The binder covers a mixed surface on bacterial D-ribose pyranase: several strands bearing both nonpolar and polar side chains, the loops beside them, and the acidic end of a helix. The binder is a nanobody, and its residues are numbered sequentially rather than by an antibody scheme. Every binding outcome here is computed from the interface of a predicted structure, and nothing is measured.

Target sequence: MKKDGILNTNLISEVAAIGHTQYLVIGDAGLPIPKGVNVLDISLTKGVPGFMQVLEAVNEELVSEAYILAEEIKEGNRELETQVHELLKEQPVTYVPHEEFKKLTEEAQVIVRTGETSSFANIILVAGVNF

Starting nanobody: QLQLVESGGGLVQAGGSLRLSCTASGSTSAMGWFRQGPGKEREFVAVIISIGDFTYYVDSVKGRFTISRDNAKNTLYLQMNSLKSEDTAVYYCAAKRGARDGSYKYWGKGTRVTVSS

Computed backbone of the complex, before any changes:
Amino acid sequence: MKKDGILNTNLISEVAAIGHTQYLVIGDAGLPIPKGVNVLDISLTKGVPGFMQVLEAVNEELVSEAYILAEEIKEGNRELETQVHELLKEQPVTYVPHEEFKKLTEEAQVIVRTGETSSFANIILVAGVNF
Amino acid sequence: QLQLVESGGGLVQAGGSLRLSCTASGSTSAMGWFRQGPGKEREFVAVIISIGDFTYYVDSVKGRFTISRDNAKNTLYLQMNSLKSEDTAVYYCAAKRGARDGSYKYWGKGTRVTVSS
């Protein structure tokens, strides 16, 4: 039994399987899931788990070195953007239009779906090297 | 079928500089450089990720080597400055075509770099 960190065994397994330069996506409840992409739906009820709750837990376990956000978060969910930036501030970020963000999720190794209801609460984590 | 063609290797004195090039025949999610020194295993040197142009380097080359990309020419570069004898190796260009690729499946034939004292 783990003392702390992620308890969900499927989420632990997906984090452990992510290789260098691969994508792990954490998305809100409304993010469309592309056909054929591995999805881990951990949503329970409206708003549960929250996006930041999941991102914090994954960030403790995953060696990521960059992240991608939709440009629309800047206007549509600035508070969440600020929280993400504060959590990951030593990592470089790039912004893409939400339509392009959705296309990038087609390349994801896994999409973790949360119960988050706020707009544009989605992130692509780009895995780093973990020698 | 992605093809990678390296160039720019050669003999250089310690403290000198070289610029390696690698031209790809198609799009990639990541392109990078690996090297294999005499009697050593192939090791990671540097990578650039196509989206966002994120770069990562092995610690031994940080501050001395710069990876960059010219998207118009579909060409990857490695600028190697302040070269040391331990940088002597065959340098391989490698690529991942899609972000789901678990390994670098596409490799060039390599270009030899020899650093003399």
């Amino acid at each position: 039994m783990k003392k702390d960190g992620i308890l969900n065994t499927n989420l632990i397994s997906e984090v452990a399987a992510i290789g260098h330069t691969q994508y792990l996506v954490i998305g809100d409840a409304g993010l469309p899931i592309p056909k054929g992409v591995n999805v881990l739906d951990i949503s329970l009820t409206k708003g549960v788990p929250g996006f930041m709750q999941v991102l914090e837990a994954v960030n403790e376990e995953l060696v990521s070195e960059a992240y991608i956000l939709a440009e629309e978060i800047k206007e549509g969910n600035r508070e969440l953007e600020t929280q993400v930036h504060e959590l990951l501030k030593e990592q470089p970020v790039t912004y893409v239009p939400h339509e392009e963000f959705k296309k990038l999720t087609e390349e994801a190794q896994v999409i973790v779906r949360t119960g988050e209801t706020s707009s544009f609460a989605n992130i692509i984590l780009v895995a780093g090297v973990n020698f | 079928q992605l093809q990678l063609v390296e160039s720019g290797g050669g003999l250089v004195q310690a403290g000198g500089s070289l610029r390696l090039s690698c031209t790809a025949s198609g799009s990639t999610s990541a392109m990078g450089w690996f090297r294999q020194g005499p009697g050593k295993e192939r090791e990671f040197v540097a990578v650039i990720i196509s989206i966002g142009d994120f770069t990562y380097y092995v610690d031994s080359v940080k501050g001395r080597f710069t990876i960059s990309r010219d998207n118009a020419k579909n060409t990857l570069y490695l600028q190697m400055n302040s070269l040391k004898s331990e940088d002597t190796a065959v340098y391989y260009c490698a690529a991942k075509r899609g972000a789901r690729d678990g390994s670098y499946k596409y490799w060039g034939k390599g270009t030899r770099v020899t650093v003399s004292s």

At the start, the nanobody's third binding loop, CDR3, meets target H20 through Y23 and reaches E106 and E107. The CDR2 region lies across the target strands carrying E65, I68 and T94, while framework residue F44 rests against target H20 and F131. Each step modifies the reference, meaning the best design so far.

## Step 1: Y56A and G98Y

Y56A, at the end of CDR2, and G98Y, in CDR3, are together predicted to improve binding. The alanine gives up most of the old tyrosine's contact with target E65, and Y98, like the glycine, only grazes target E107. Binder A99, however, gains a backbone hydrogen bond to E107, perhaps because the loop settles differently. Neither edit can be credited alone, and both enter the reference.

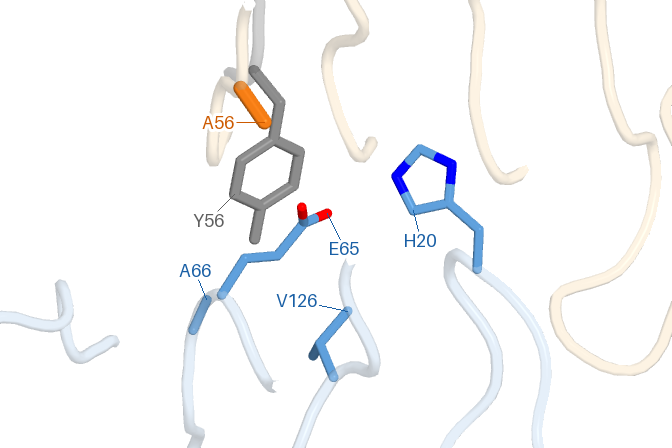
Y56A beside target H20, E65, A66 and V126, with the old side chain gray, the new one orange and target residues blue. Only one of the repeated predictions is pictured each time, with dashes for its possible hydrogen bonds; the description keeps to bonds found in a majority of the models.

## Step 2: S29H

With S29H in CDR1, the modelled interface improves. Serine has no lasting contact with the target, whereas histidine hydrogen-bonds to the backbone of target T21 and lies against Y23. Its polar ring apparently spans a gap that serine cannot, and the edit is kept.

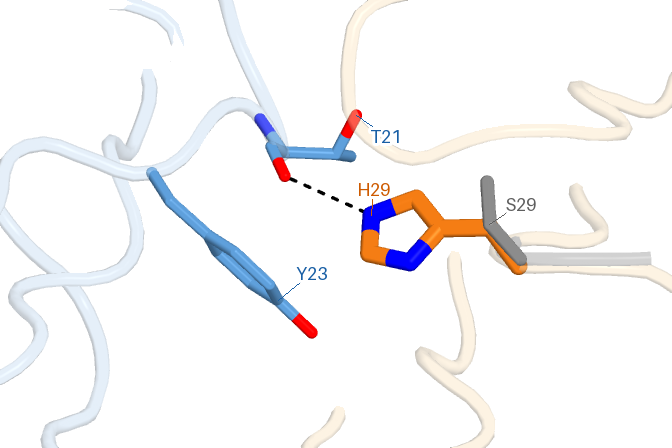
S29H with target T21 and Y23.

## Step 3: I51V and Y104T

Combining I51V in CDR2 with Y104T in CDR3 sends computed binding sharply down. In the reference, I51 nestles against nonpolar target I68 and L104, and binder Y104 skims target H20 and T21. The variant cannot be placed reliably on the target, so either smaller side chain could be responsible. Both edits are dropped.

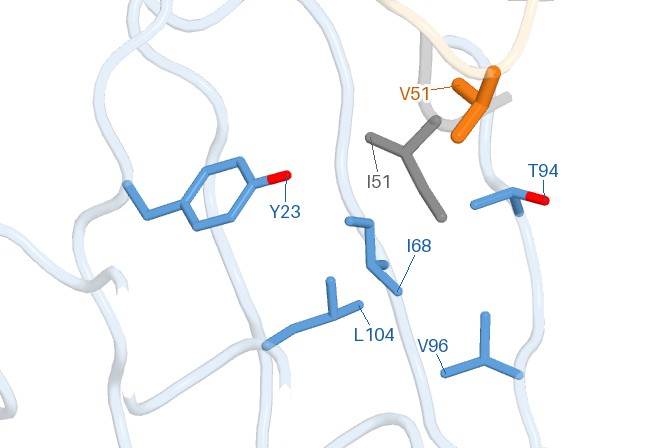
I51V laid onto the reference pose, near target I68, V96 and L104.

## Step 4: G102N

G102N, in CDR3, leaves computed binding essentially unchanged. Asparagine forms a hydrogen bond to target Q22, which glycine only brushes. Such a bond may do little more than replace those that both groups make with water. The reference keeps glycine.

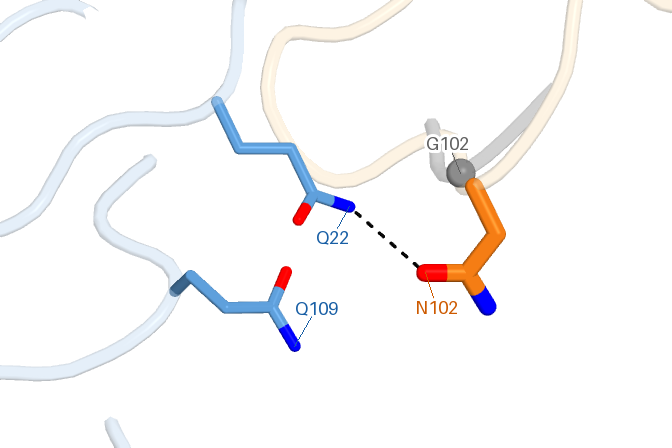
G102N with target Q22 and Q109.

## Step 5: F54T and D101L

The pairing of F54T in CDR2 and D101L in CDR3 is computed to be strongly unfavorable. The F54 ring covers target A66, P92, V93, T94 and V126, and the D101 backbone hydrogen-bonds to target Q22. No dependable pose emerges for the variant. Lost ring packing and a disturbed CDR3 are both plausible causes, and neither edit is retained.

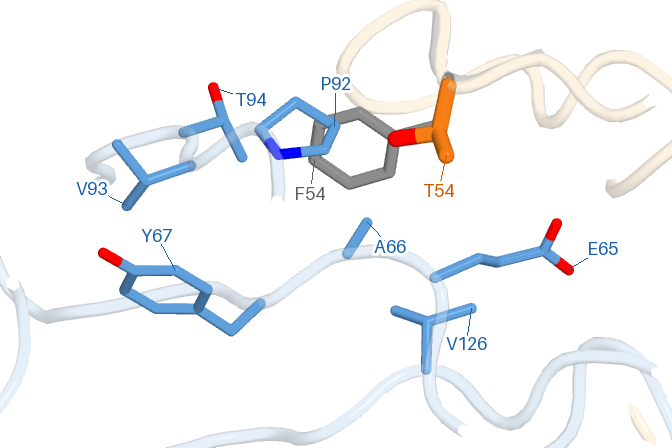
F54T superimposed on the reference pose, with target A66, P92, V93, T94 and V126.

## Step 6: A30G

The CDR1 edit A30G underperforms in silico. Alanine's methyl group touches target T21, and glycine has nothing to put in its place. Binder Y104 now leans on target H20, but this seems not to offset the lost contact or the added flexibility. Alanine stays.

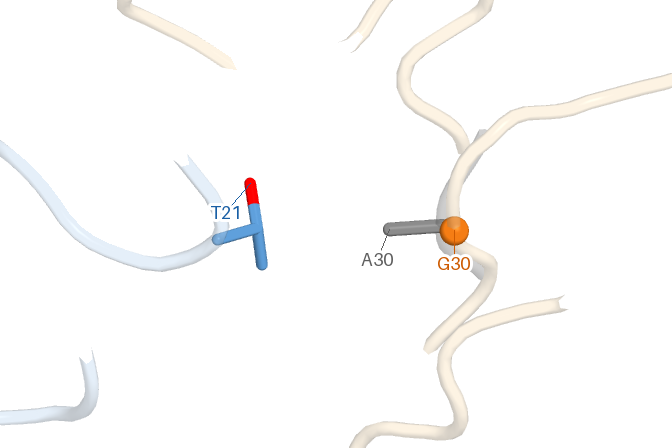
A30G beside target T21.

## Step 7: I51V and A99E

When I51V is paired with A99E in CDR3, the modelled interface deteriorates severely. Valine shortens the side chain facing target I68 and L104, while glutamate adds bulk and charge where alanine meets target Y23. The variant's placement is too uncertain to separate these effects, and the reference stands.

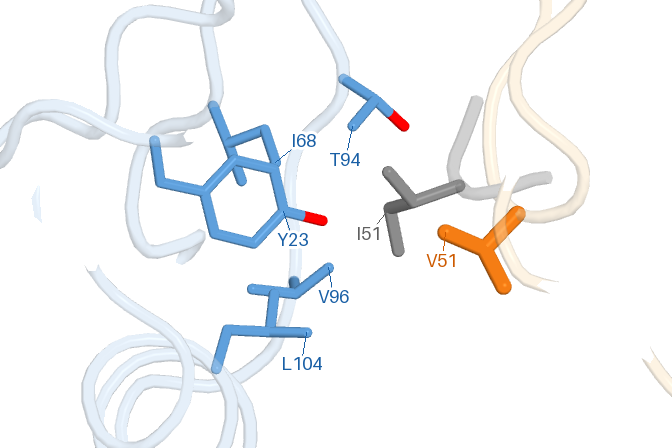
I51V overlaid on the reference pose, among target Y23, I68, T94, V96 and L104.

## Step 8: Y104L

On its own, Y104L is predicted to impair binding greatly. The tyrosine makes only glancing contact with target H20 and T21, yet the leucine variant has no trustworthy pose. Direct contacts do not explain this, though the ring may support the shape of CDR3, which would also fit step 3. Tyrosine is retained.

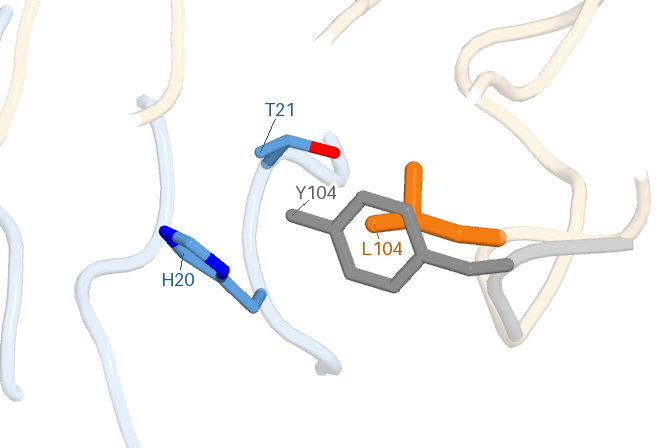
Y104L with target H20 and T21.

## Step 9: I49Y

Computed binding goes up with I49Y in CDR2. Isoleucine reaches only target T21. Tyrosine keeps that contact, extends to target V126 and E65, and hydrogen-bonds to E65, so a ring tipped with a hydroxyl seems well suited to this partly nonpolar, partly acidic patch. Elsewhere, binder Y98 settles against target E107, while binder V47 and F54 ease away from target H20 and V126, respectively. Y49 joins the reference.

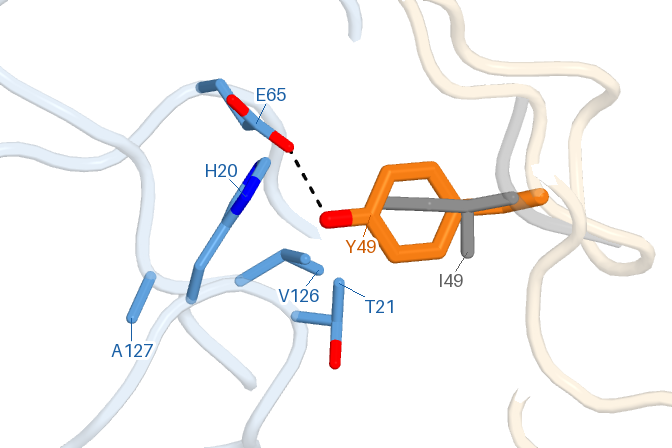
I49Y with target T21, E65 and V126.

## Step 10: Y49L

Y49L, at the same position, is computed to be highly unfavorable. Leucine still meets target T21 and V126 but loses both the packing and the hydrogen bond with E65. Binder F54 also shifts, contacting E65 at the expense of target I68, V93 and T94. The tyrosine may therefore help position the rest of CDR2, and it stays.

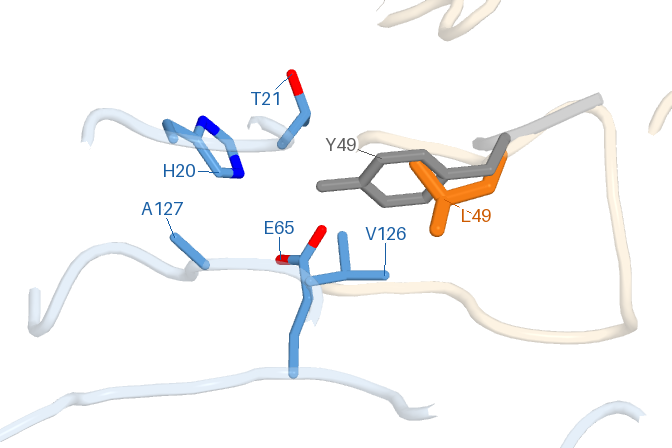
Y49L with target T21, E65 and V126.

## Step 11: K96H

K96H, at the base of CDR3, is predicted to impair binding. Lysine hydrogen-bonds to target T21 and the backbone of H20. The shorter, stiffer histidine stays bonded to T21 but apparently cannot reach that backbone. Binder Y98 and A99 also lose their hold on target E107, and renewed contact between binder V47 and target H20 does not compensate. The edit is discarded.

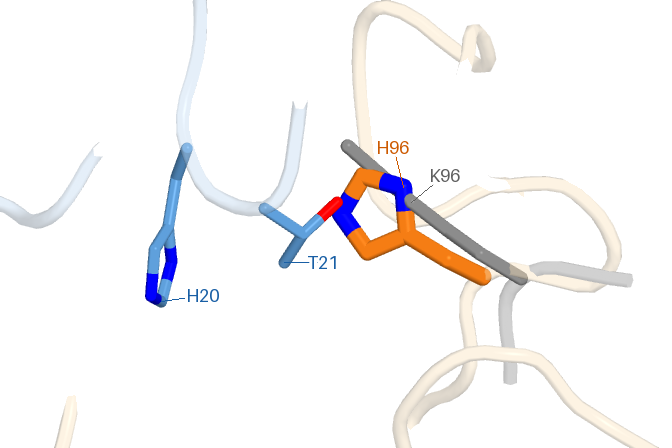
K96H beside target H20 and T21.

## Step 12: Y49I and A99H

Reverting with Y49I while adding A99H drives computed binding far down. Isoleucine cannot supply tyrosine's hydrogen bond to target E65, and histidine may crowd the space alanine occupies by target Y23 and E107. Step 9 suggests that the reversion carries a cost, but without a reliable model of this complex the histidine's share is unknown. Neither edit is adopted.

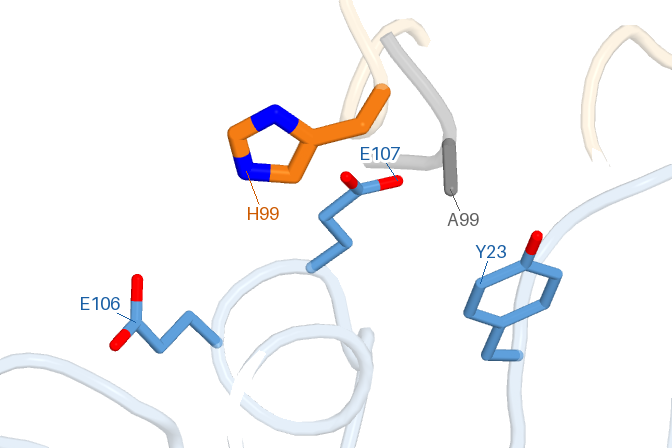
A99H with target Y23, E106 and E107.

## Step 13: A99E

A99E alone underperforms badly in silico. Alanine sits against target Y23 with its backbone bonded to E107, whereas the glutamate variant finds no convincing pose. Extra bulk and repulsion from the acidic helix end are both reasonable explanations. This edit could suffice to explain step 7, leaving the effect of I51V unresolved. The reference is unchanged.

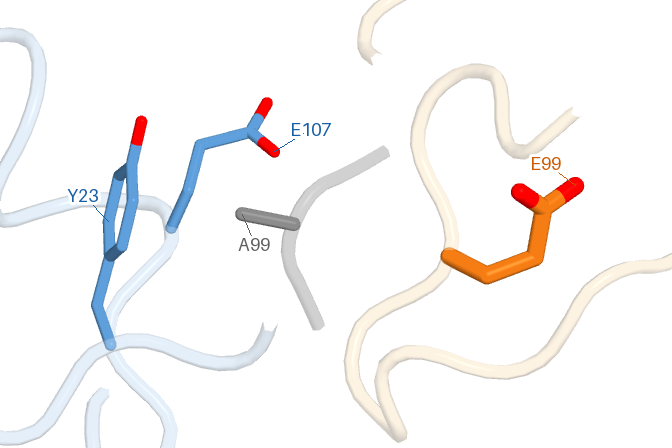
A99E laid onto the reference pose, beside target Y23 and E107.

## Step 14: R100I

The modelled interface deteriorates sharply with R100I in CDR3. Arginine lies along target E107 and hydrogen-bonds to the backbone of A108, while its own backbone bonds to target Q22. The variant's position is uncertain, but a short, branched hydrocarbon presumably cannot replace a long, positive hydrogen-bond donor beside an acidic surface. Arginine remains.

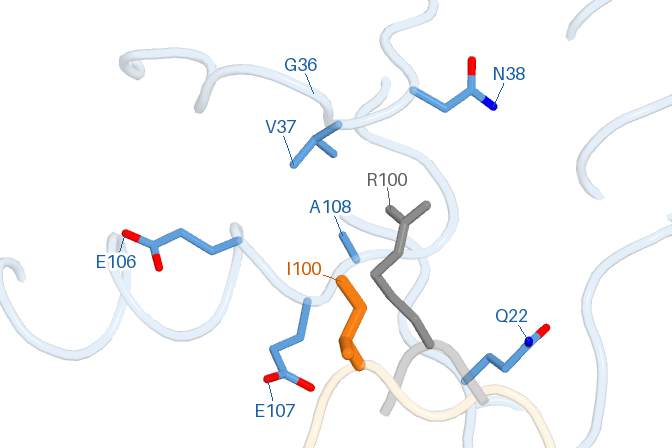
R100I overlaid on the reference pose, near target Q22, G36, E107 and A108.

## Step 15: A99Q

The uncharged replacement A99Q is predicted to impair binding severely. Glutamine touches target Q22, Y23 and E107 and hydrogen-bonds to the E107 backbone, where alanine bonded to E107 through its own backbone. Binder Y98 loses its packing against E107, although binder V47 gains contact with target H20. Since glutamine and glutamate both fare poorly, size probably matters here apart from charge. Alanine is kept.

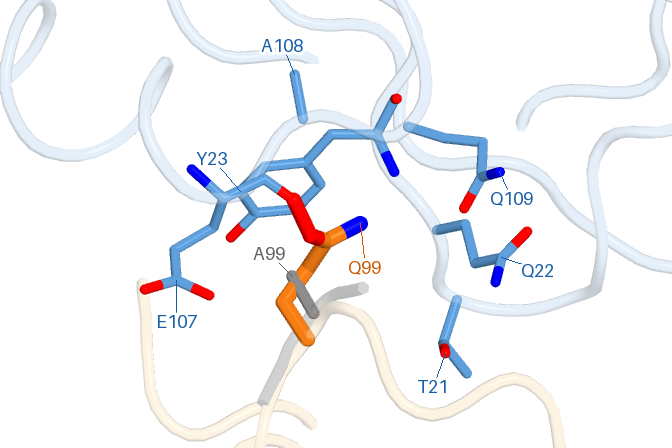
A99Q with target Q22, Y23 and E107.

## Step 16: Y49T and Y98G

Replacing two tyrosines through Y49T and Y98G is computed to be very unfavorable. Threonine retains target T21 but not E65 or V126, and glycine hardly reaches target E107. Binder I51 leaves target I68, and binder F54 leaves target V93. In CDR3, A99 trades its hydrogen bond to E107 for simple contact, while R100 gains a bond to the backbone of target G36. Both loops are affected, so either edit may contribute, and both are rejected.

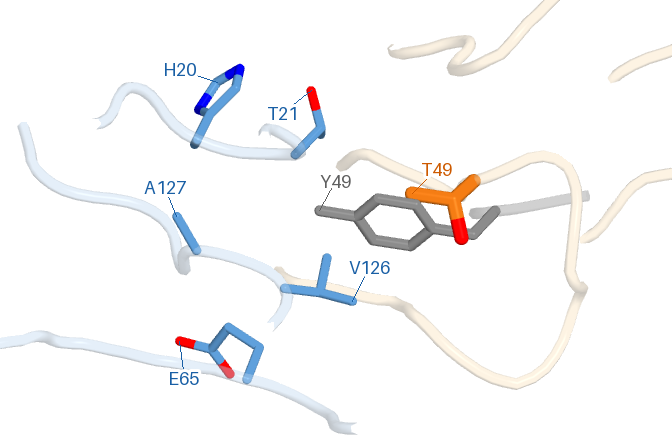
Y49T with target T21, E65 and V126.

## Step 17: F54S and Y98H

Computed binding goes down with F54S and Y98H. Phenylalanine spreads over target A66, I68, P92, V93 and T94, whereas serine only skims part of that patch. Histidine likewise has a weaker contact with target E107 than Y98 does. Reduced packing is the likely cost, though it cannot be assigned to one site. The reference keeps F54 and Y98.

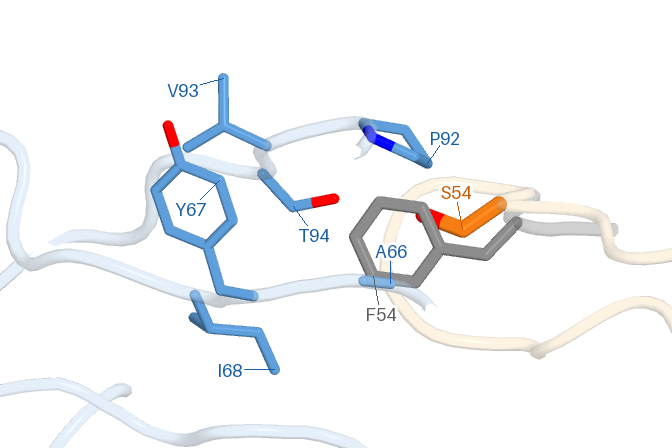
F54S with target A66, I68, P92, V93 and T94.

## Step 18: V47Q

V47Q, on the strand leading into CDR2, underperforms by a wide margin in silico. Both side chains lie at the fringe of target H20, T21 and E65, so their own contacts explain little. The losses appear elsewhere: binder F44 parts from target H20, binder Y98 from target E107, and binder D101 loses its backbone bond to target Q22. A longer polar side chain may disturb how the whole nanobody sits. Valine stays.

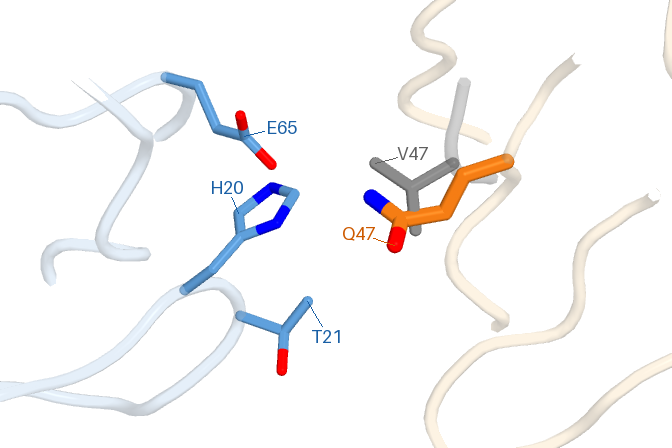
V47Q with target H20, T21 and E65.

## The resulting design

The best design overall is the reference from step 9, carrying S29H, I49Y, Y56A and G98Y. Its predicted binding is far better than that of the starting nanobody, although confidence in the modelled interface is only moderate.

Final sequence: QLQLVESGGGLVQAGGSLRLSCTASGSTHAMGWFRQGPGKEREFVAVIYSIGDFTAYVDSVKGRFTISRDNAKNTLYLQMNSLKSEDTAVYYCAAKRYARDGSYKYWGKGTRVTVSS

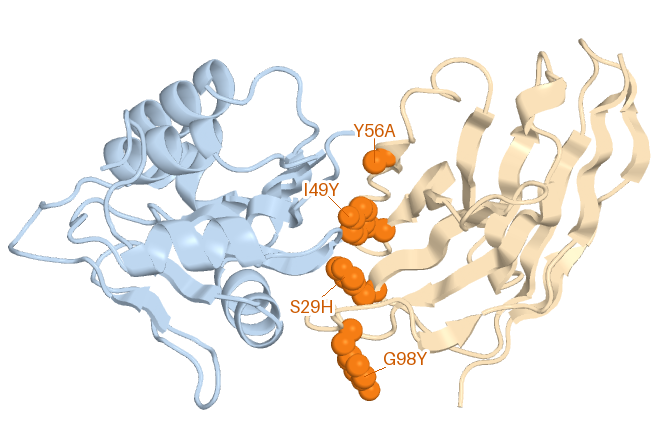
The whole final complex, with the target pale blue, the binder pale orange and side chains that differ from the start as orange spheres.

## What the target wants

Around target H20 to Y23, the predictions favor polar side chains that reach the backbone, as binder H29 and K96 do, with the methyl group of A30 alongside. Binder position 49 is best served by tyrosine, which bridges target T21 and V126 while hydrogen-bonding to E65. Nonpolar binder F44, I51 and F54 cover the neighboring surface, though no single edit isolates their contributions.

Near target E107, the models prefer a small residue at binder position 99 and arginine over isoleucine at 100. Binder Y98 also contacts E107, but its benefit is seen only alongside other edits.

The predictions argue against enlarging binder A99, putting aliphatic side chains at 49, or exchanging V47 for glutamine or Y104 for leucine, even though V47 and Y104 scarcely meet the target. An added hydrogen bond is no guarantee of better computed binding, and new contacts appear most useful when CDR2 and CDR3 keep their existing hold.